The target was a SnoaL-like domain-containing protein from Hyphomicrobiales.

Target sequence: MPALSPQSEKAHPEISHTEGGKPVMHGVDVVKNVYDAYAKRDIVGAMAHCSDDVVFRWVAEPEAPYIGTGNGKHEFLARLVALDRDFEYRRFVPVDIVDGGDKIAAQVEIHLTRRTTGRELVMRTADFWTIRDGKVIEMVEYYDTALAASVL

Starting minibinder sequence: NLEELEFLKDIIQIIIRKAKNYPEKVEEFFKLVTKYFKLKDPLWKEAKKIYKKYKKKGDFGDEYIKELKELLKKVEKEIKELEKQ

Binding was never measured; all structures and outcomes here are computed predictions.

I would call the first variant, Ile14Trp/Arg17Glu/Phe37Pro, a heavy loser in predicted binding. In the starting binder, Ile14 lay against target Val81 and Asp84, Arg17 formed a salt bridge with that aspartate, and Phe37 covered target His74, Leu77 and Ala78. The variant could not be placed reliably. Tryptophan may have crowded the site, glutamate may have repelled the aspartate, and proline may have disturbed the binder's second helix. The starting design remained the incumbent.

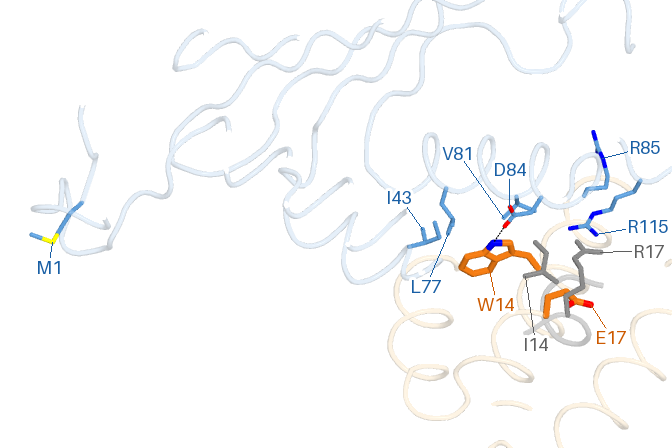
Ile14Trp/Arg17Glu near target Val81, Asp84 and Arg115, with old side chains in gray, new ones in orange and target residues in blue. Throughout, dashed lines are the polar contacts of just the one model drawn; the text follows the consensus of the predictions, so the two can differ.

When Lys25Leu/Tyr36Glu/Glu70Lys was introduced, the complex was predicted to be tighter. Binder Lys25 had only grazed a target loop, whereas leucine settled against that loop's Arg41 and Asp42. Binder Glu36 gave up the tyrosine's contacts with target Met47 and Lys73, kept His74 and Leu77, and added a hydrogen bond to the His74 backbone. Binder Lys18 also gained a hydrogen bond to the backbone of target Arg41, while binder position 70 had no lasting contact before or after. No replacement could be credited alone, and all three passed into the new incumbent.

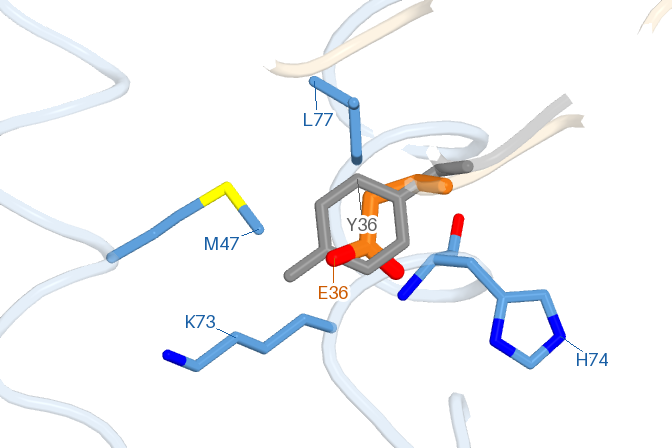
Tyr36Glu beside target Met47, Lys73, His74 and Leu77.

Once Phe7Trp/Ile14Arg/Tyr22Asp was introduced, the design became a far weaker binder in the prediction. The incumbent's Phe7 and Ile14 both touched target Val81, and its Tyr22 leaned on target Arg41. No dependable complex emerged for the variant. A larger ring and a new charge may have fitted poorly around the valine, though losing the tyrosine could also have mattered.

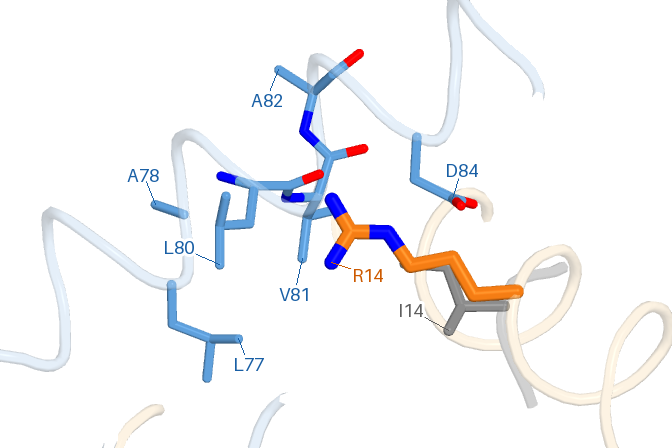
Ile14Arg near target Val81 and Asp84, with the variant overlaid on the incumbent's pose.

When Phe29Ile/Leu32Ile was applied, contact with the target was expected to weaken sharply. Binder Leu32 had nestled among target Val44, Met47 and Leu77, while binder Phe29 only brushed that area. Although both replacements were hydrophobic, the variant had no convincing placement. Isoleucine branches closer to the backbone, so shape may have counted here as well as hydrophobicity.

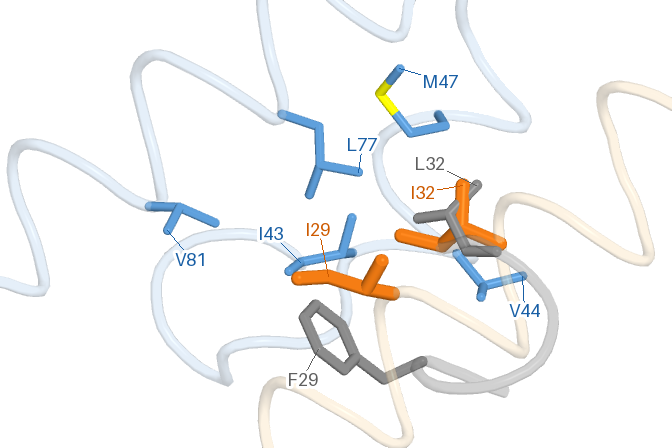
Phe29Ile/Leu32Ile facing target Ile43, Val44, Met47 and Leu77.

In the Phe7Tyr/Arg17His variant, predicted recognition of the target was much poorer. Binder Phe7 had rested on target Ala78 and Val81, and binder Arg17 had paired with target Asp84. The new contacts were uncertain, but tyrosine would bring a hydroxyl to a nonpolar patch, and the shorter, mostly neutral histidine would be unlikely to sustain the salt bridge.

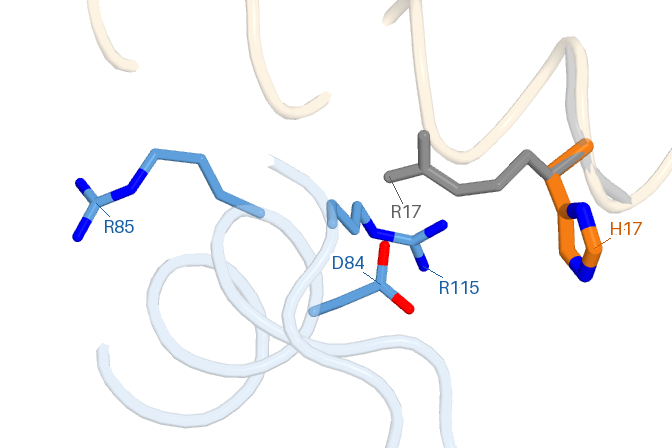
Arg17His near target Asp84, Arg85 and Arg115, with the variant overlaid on the incumbent's pose.

Once Tyr22Lys/Glu28Arg/Phe37Lys was made, the modelled interaction was severely undermined. Binder Glu28 had touched target Val44 while lying near the like charge of target Asp42, so reversing its charge might have helped. However, the variant also exchanged the rings against target Arg41 and Leu77 for lysines, and it found no clear binding position. Lost aromatic packing may have outweighed any electrostatic relief.

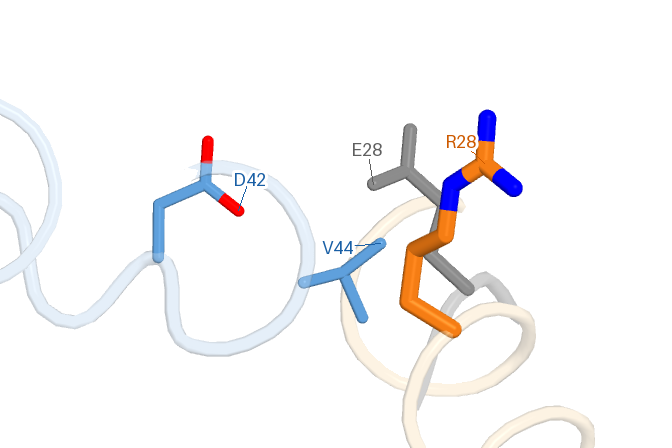
Glu28Arg near target Asp42 and Val44, with the variant overlaid on the incumbent's pose.

I would rate Tyr22Arg/Leu32Asn/Glu36Asn a large loss for predicted binding. The binder shifted: its Asn32 hydrogen-bonded to target Asp42, away from the leucine's hydrophobic site, and its Asn36 lay on target Val44 and Ala48 instead of His74. Binder Arg22 had no lasting partner. New contacts with target Lys40 and Leu77 appeared, but others with Val81 and Arg85 were lost, suggesting that the replaced residues had together held the helices in register.

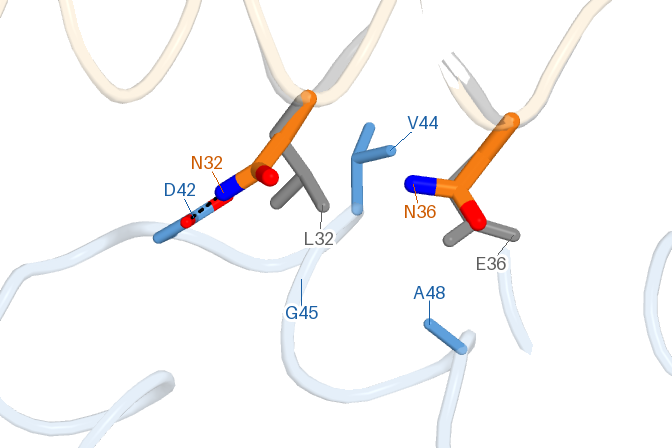
Leu32Asn/Glu36Asn near target Asp42, Val44, Gly45 and Ala48, with the old binder overlaid on the new pose.

When Arg17Ala/Glu28Pro/Glu36Arg was introduced, the computed complex was much weaker. The replacements removed the side chains that formed the salt bridge to target Asp84 and the hydrogen bond to the target His74 backbone, and put a proline within the binder's second helix. Any of these could explain why no trustworthy arrangement was found.

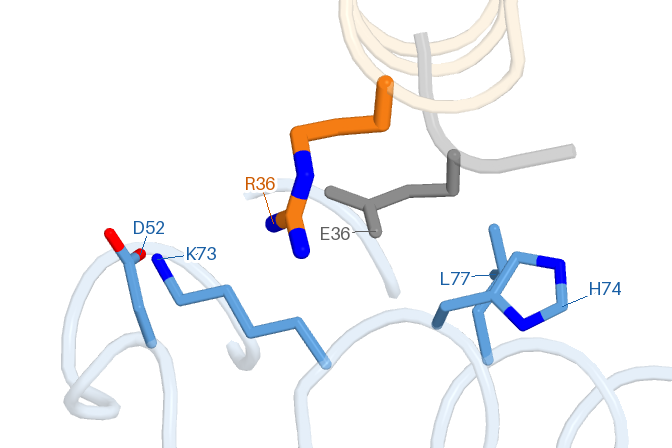
Glu36Arg with target Asp52, Lys73, His74 and Leu77.

With Ile14Arg/Glu36Leu in place, the design was predicted to become a far weaker binder. Its position on the target was unresolved. Arginine introduced a long, charged chain where isoleucine had met target Val81 and Asp84, and a leucine side chain could not reproduce the hydrogen bond to target His74. Arginine at binder position 14 had now appeared in two poor variants, though never alone.

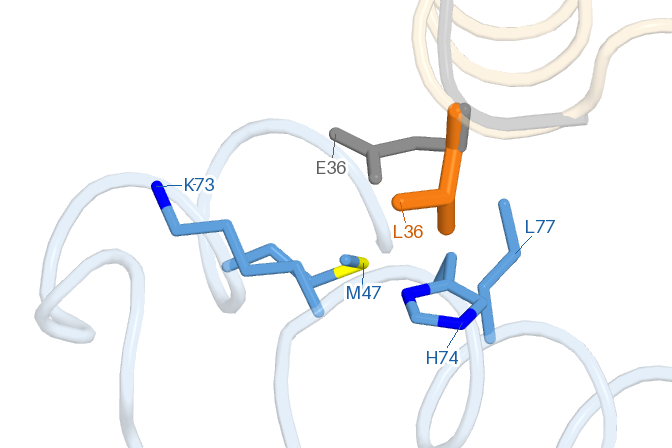
Glu36Leu near target Met47, Lys73, His74 and Leu77, with the variant overlaid on the incumbent's pose.

When Ile14Thr was applied, contact with the target was expected to strengthen. In the binder's first helix, threonine stayed against target Asp84 and added a hydrogen bond to it, while binder positions 11 and 14 both lost contact with target Val81. A small polar partner for the aspartate was apparently worth more than that hydrophobic packing. This variant became the incumbent.

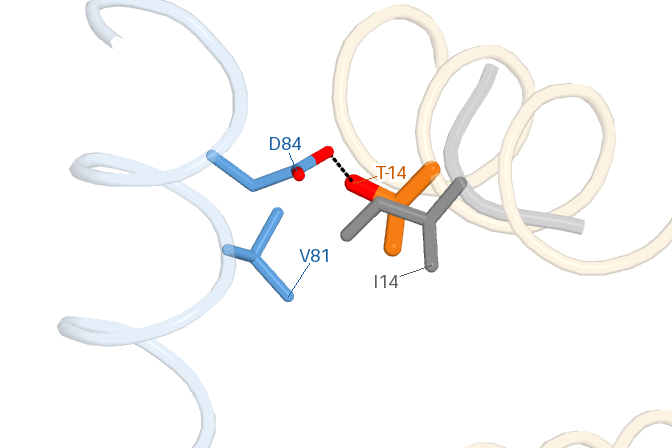
Ile14Thr beside target Val81 and Asp84.

In the Leu32Phe variant, modelled recognition was poorer. The ring kept the leucine's contacts with target Val44, Met47 and Leu77 and also reached Lys73. Binder Ile11 and Phe29 gained packing too, but binder Thr14 no longer rested on target Asp84, nor binder Glu36 on target Leu77. The extra bulk may have disturbed the fit at positions that mattered more.

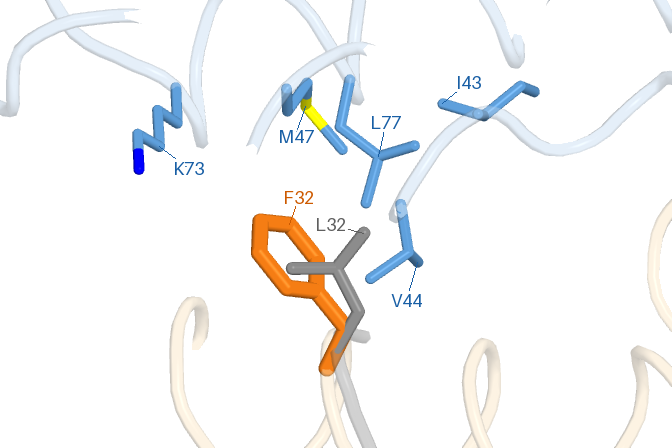
Leu32Phe among target Val44, Met47, Lys73 and Leu77.

Once Leu25Asn/Phe37Tyr was made, the predicted interaction was greatly undermined. Both new side chains formed hydrogen bonds to the target backbone, the asparagine at Arg41 and the tyrosine at His74 and Ala78. Yet packing was lost between binder position 25 and the target loop, binder position 37 and target Ala78, and binder Leu32 and target Met47. Polar groups must shed water to bond, and these bonds probably did not repay the lost packing.

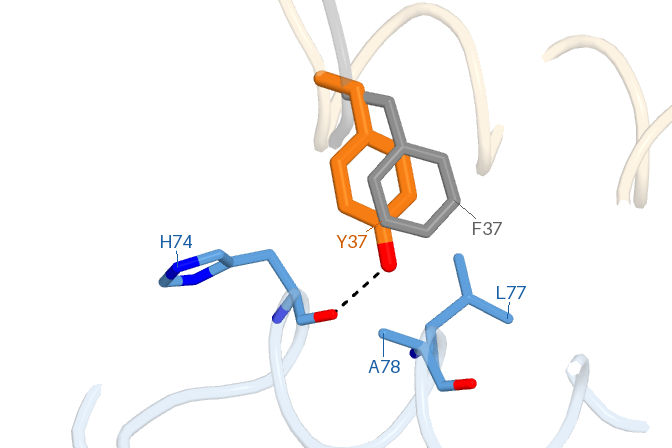
Phe37Tyr beside target His74, Leu77 and Ala78.

I would count Leu25Tyr/Leu32Thr/Phe37Val a major loss for computed binding. It put a bulkier residue at the contact with target Arg41 and Asp42, and shortened two side chains that had met target Leu77. No credible complex resulted. Threonine and valine may have lacked the necessary reach, and both tend to suit a helix less well than the residues they replaced.

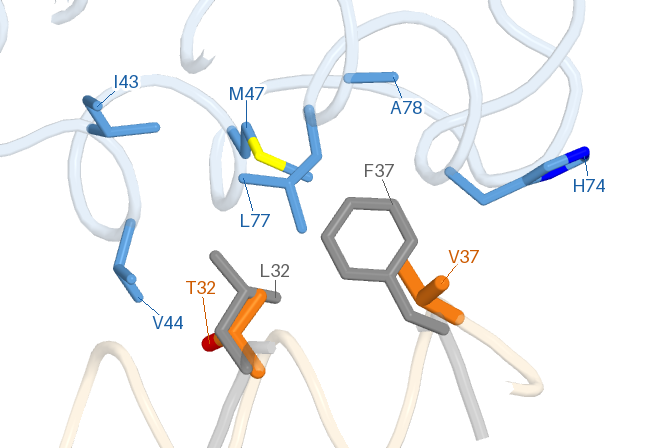
Leu32Thr/Phe37Val facing target Val44, Met47, His74, Leu77 and Ala78.

When Tyr64Phe was introduced, the complex was predicted to be weaker. This position, in the binder's fourth helix, had no persistent target contact with either residue. Binder Thr14 lost its packing against target Asp84, which suggested an indirect effect, but the contacts did not reveal how removing the hydroxyl produced it.

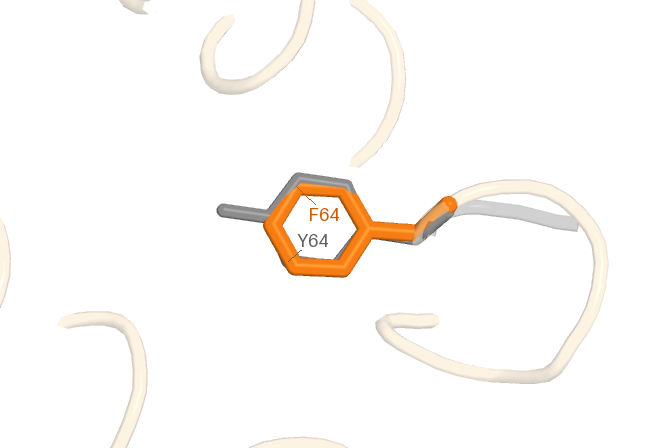
Tyr64Phe, with no target residue close enough to be drawn.

Once Asp10Ser/Glu28Ile/Leu32Ala was introduced, the design became a much weaker binder in the model. The incumbent's Asp10 formed a salt bridge with target Arg85, which serine could not supply, and alanine would leave most of the leucine's hydrophobic site empty. The variant had no well-defined binding mode. Removing the like charge near target Asp42 was seemingly too little compensation.

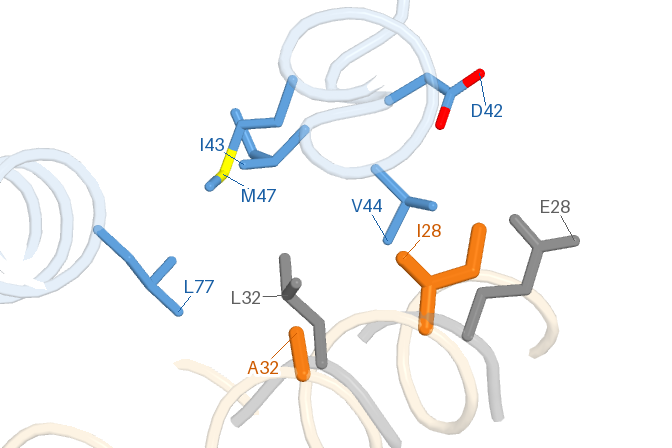
Glu28Ile/Leu32Ala near target Asp42, Val44, Met47 and Leu77, with the variant overlaid on the incumbent's pose.

When Tyr22His was applied, binding was expected to persist about unchanged. In this binder loop, histidine lost the tyrosine's hydrogen bond to target Arg41 but still lay against that residue. A ring beside the arginine thus seemed more important than the bond. The incumbent kept its tyrosine.

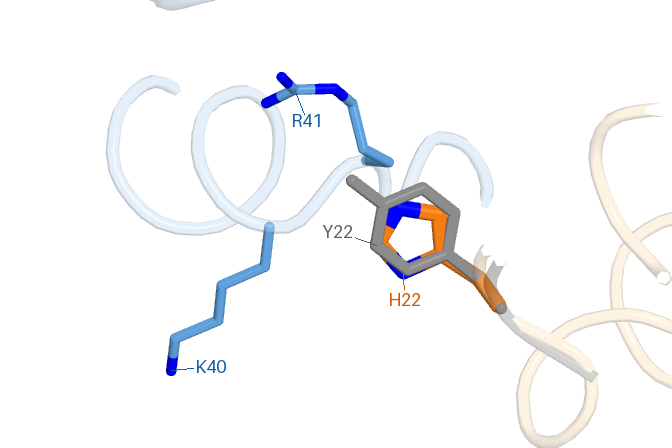
Tyr22His beside target Lys40 and Arg41.

In the Tyr22Glu/Leu25Ile/Glu28Gly variant, computed recognition was poorer. Binder Glu22 kept contact with target Arg41 and formed a salt bridge to it, but binder Ile25 only skimmed that arginine, and binder Gly28 scarcely reached target Val44. Binder Thr14 also lost packing on target Asp84. The looser fit, perhaps with glycine destabilizing the helix, appeared to outweigh the new charge pair.

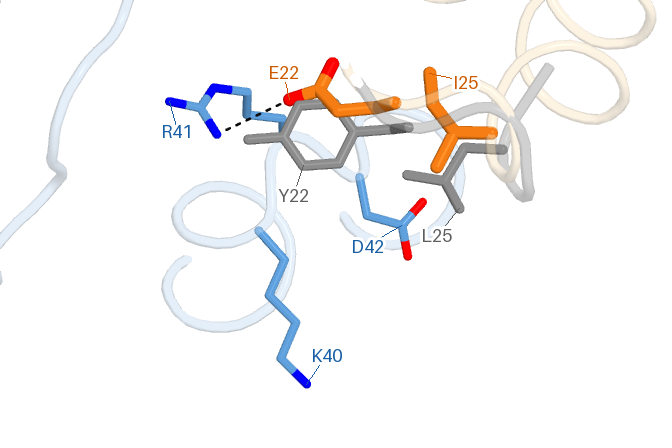
Tyr22Glu/Leu25Ile beside target Lys40, Arg41 and Asp42.

Once Gln13Gly/Leu68Met was made, the predicted interaction was strengthened. Neither binder position, 13 in the first helix or 68 in the fourth, touched the target consistently before or after. Direct contacts therefore did not explain the gain, and neither replacement could be credited separately. Both entered the incumbent.

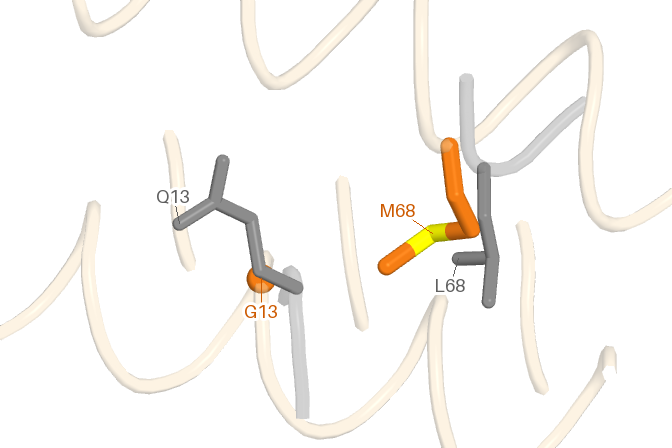
Gln13Gly/Leu68Met, with no target residue close enough to be drawn.

The best design overall was thus Gln13Gly/Ile14Thr/Lys25Leu/Tyr36Glu/Leu68Met/Glu70Lys. It had a confidently modelled interface and was predicted to bind far better than the starting design.

Final sequence: NLEELEFLKDIIGTIIRKAKNYPELVEEFFKLVTKEFKLKDPLWKEAKKIYKKYKKKGDFGDEYIKEMKKLLKKVEKEIKELEKQ

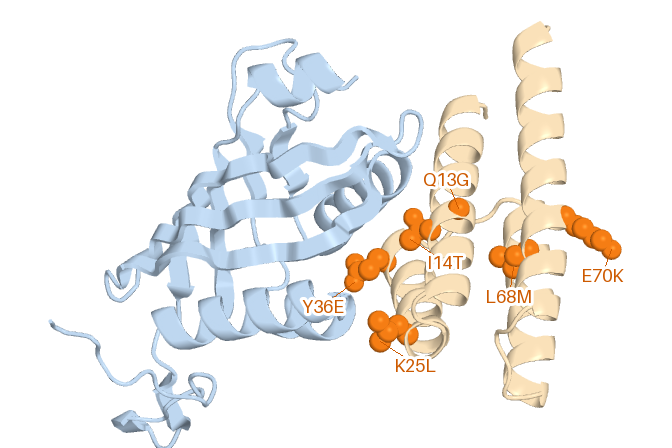
The whole final complex, with the target in pale blue, the binder in pale orange and side chains that differ from the start as orange spheres.

Against this target, the predictions favored a closely fitted hydrophobic center: binder Leu32 against target Val44, Met47 and Leu77, and binder Phe37 against target His74, Leu77 and Ala78, with binder Phe7 also on that alanine. At the target's Arg41 they favored leucine at binder position 25 and a ring, tyrosine or histidine, at 22. The favored polar pairs joined binder Asp10 to target Arg85, binder Thr14 and Arg17 to target Asp84, and binder Glu36 to the target His74 backbone. Of these preferences, only threonine at 14 was shown to be a gain on its own.

The predictions disfavored every variant that made binder Leu32 larger, smaller, polar or differently branched, and every one that replaced binder Phe7, Arg17 or Phe37. They also argued against bulky residues at binder position 14, proline in the second helix and removal of the binder's Tyr64 hydroxyl, although most of these warnings rested on combined replacements. New hydrogen bonds and salt bridges were not enough in themselves, and fared poorly when the packing of the second helix was lost along the way.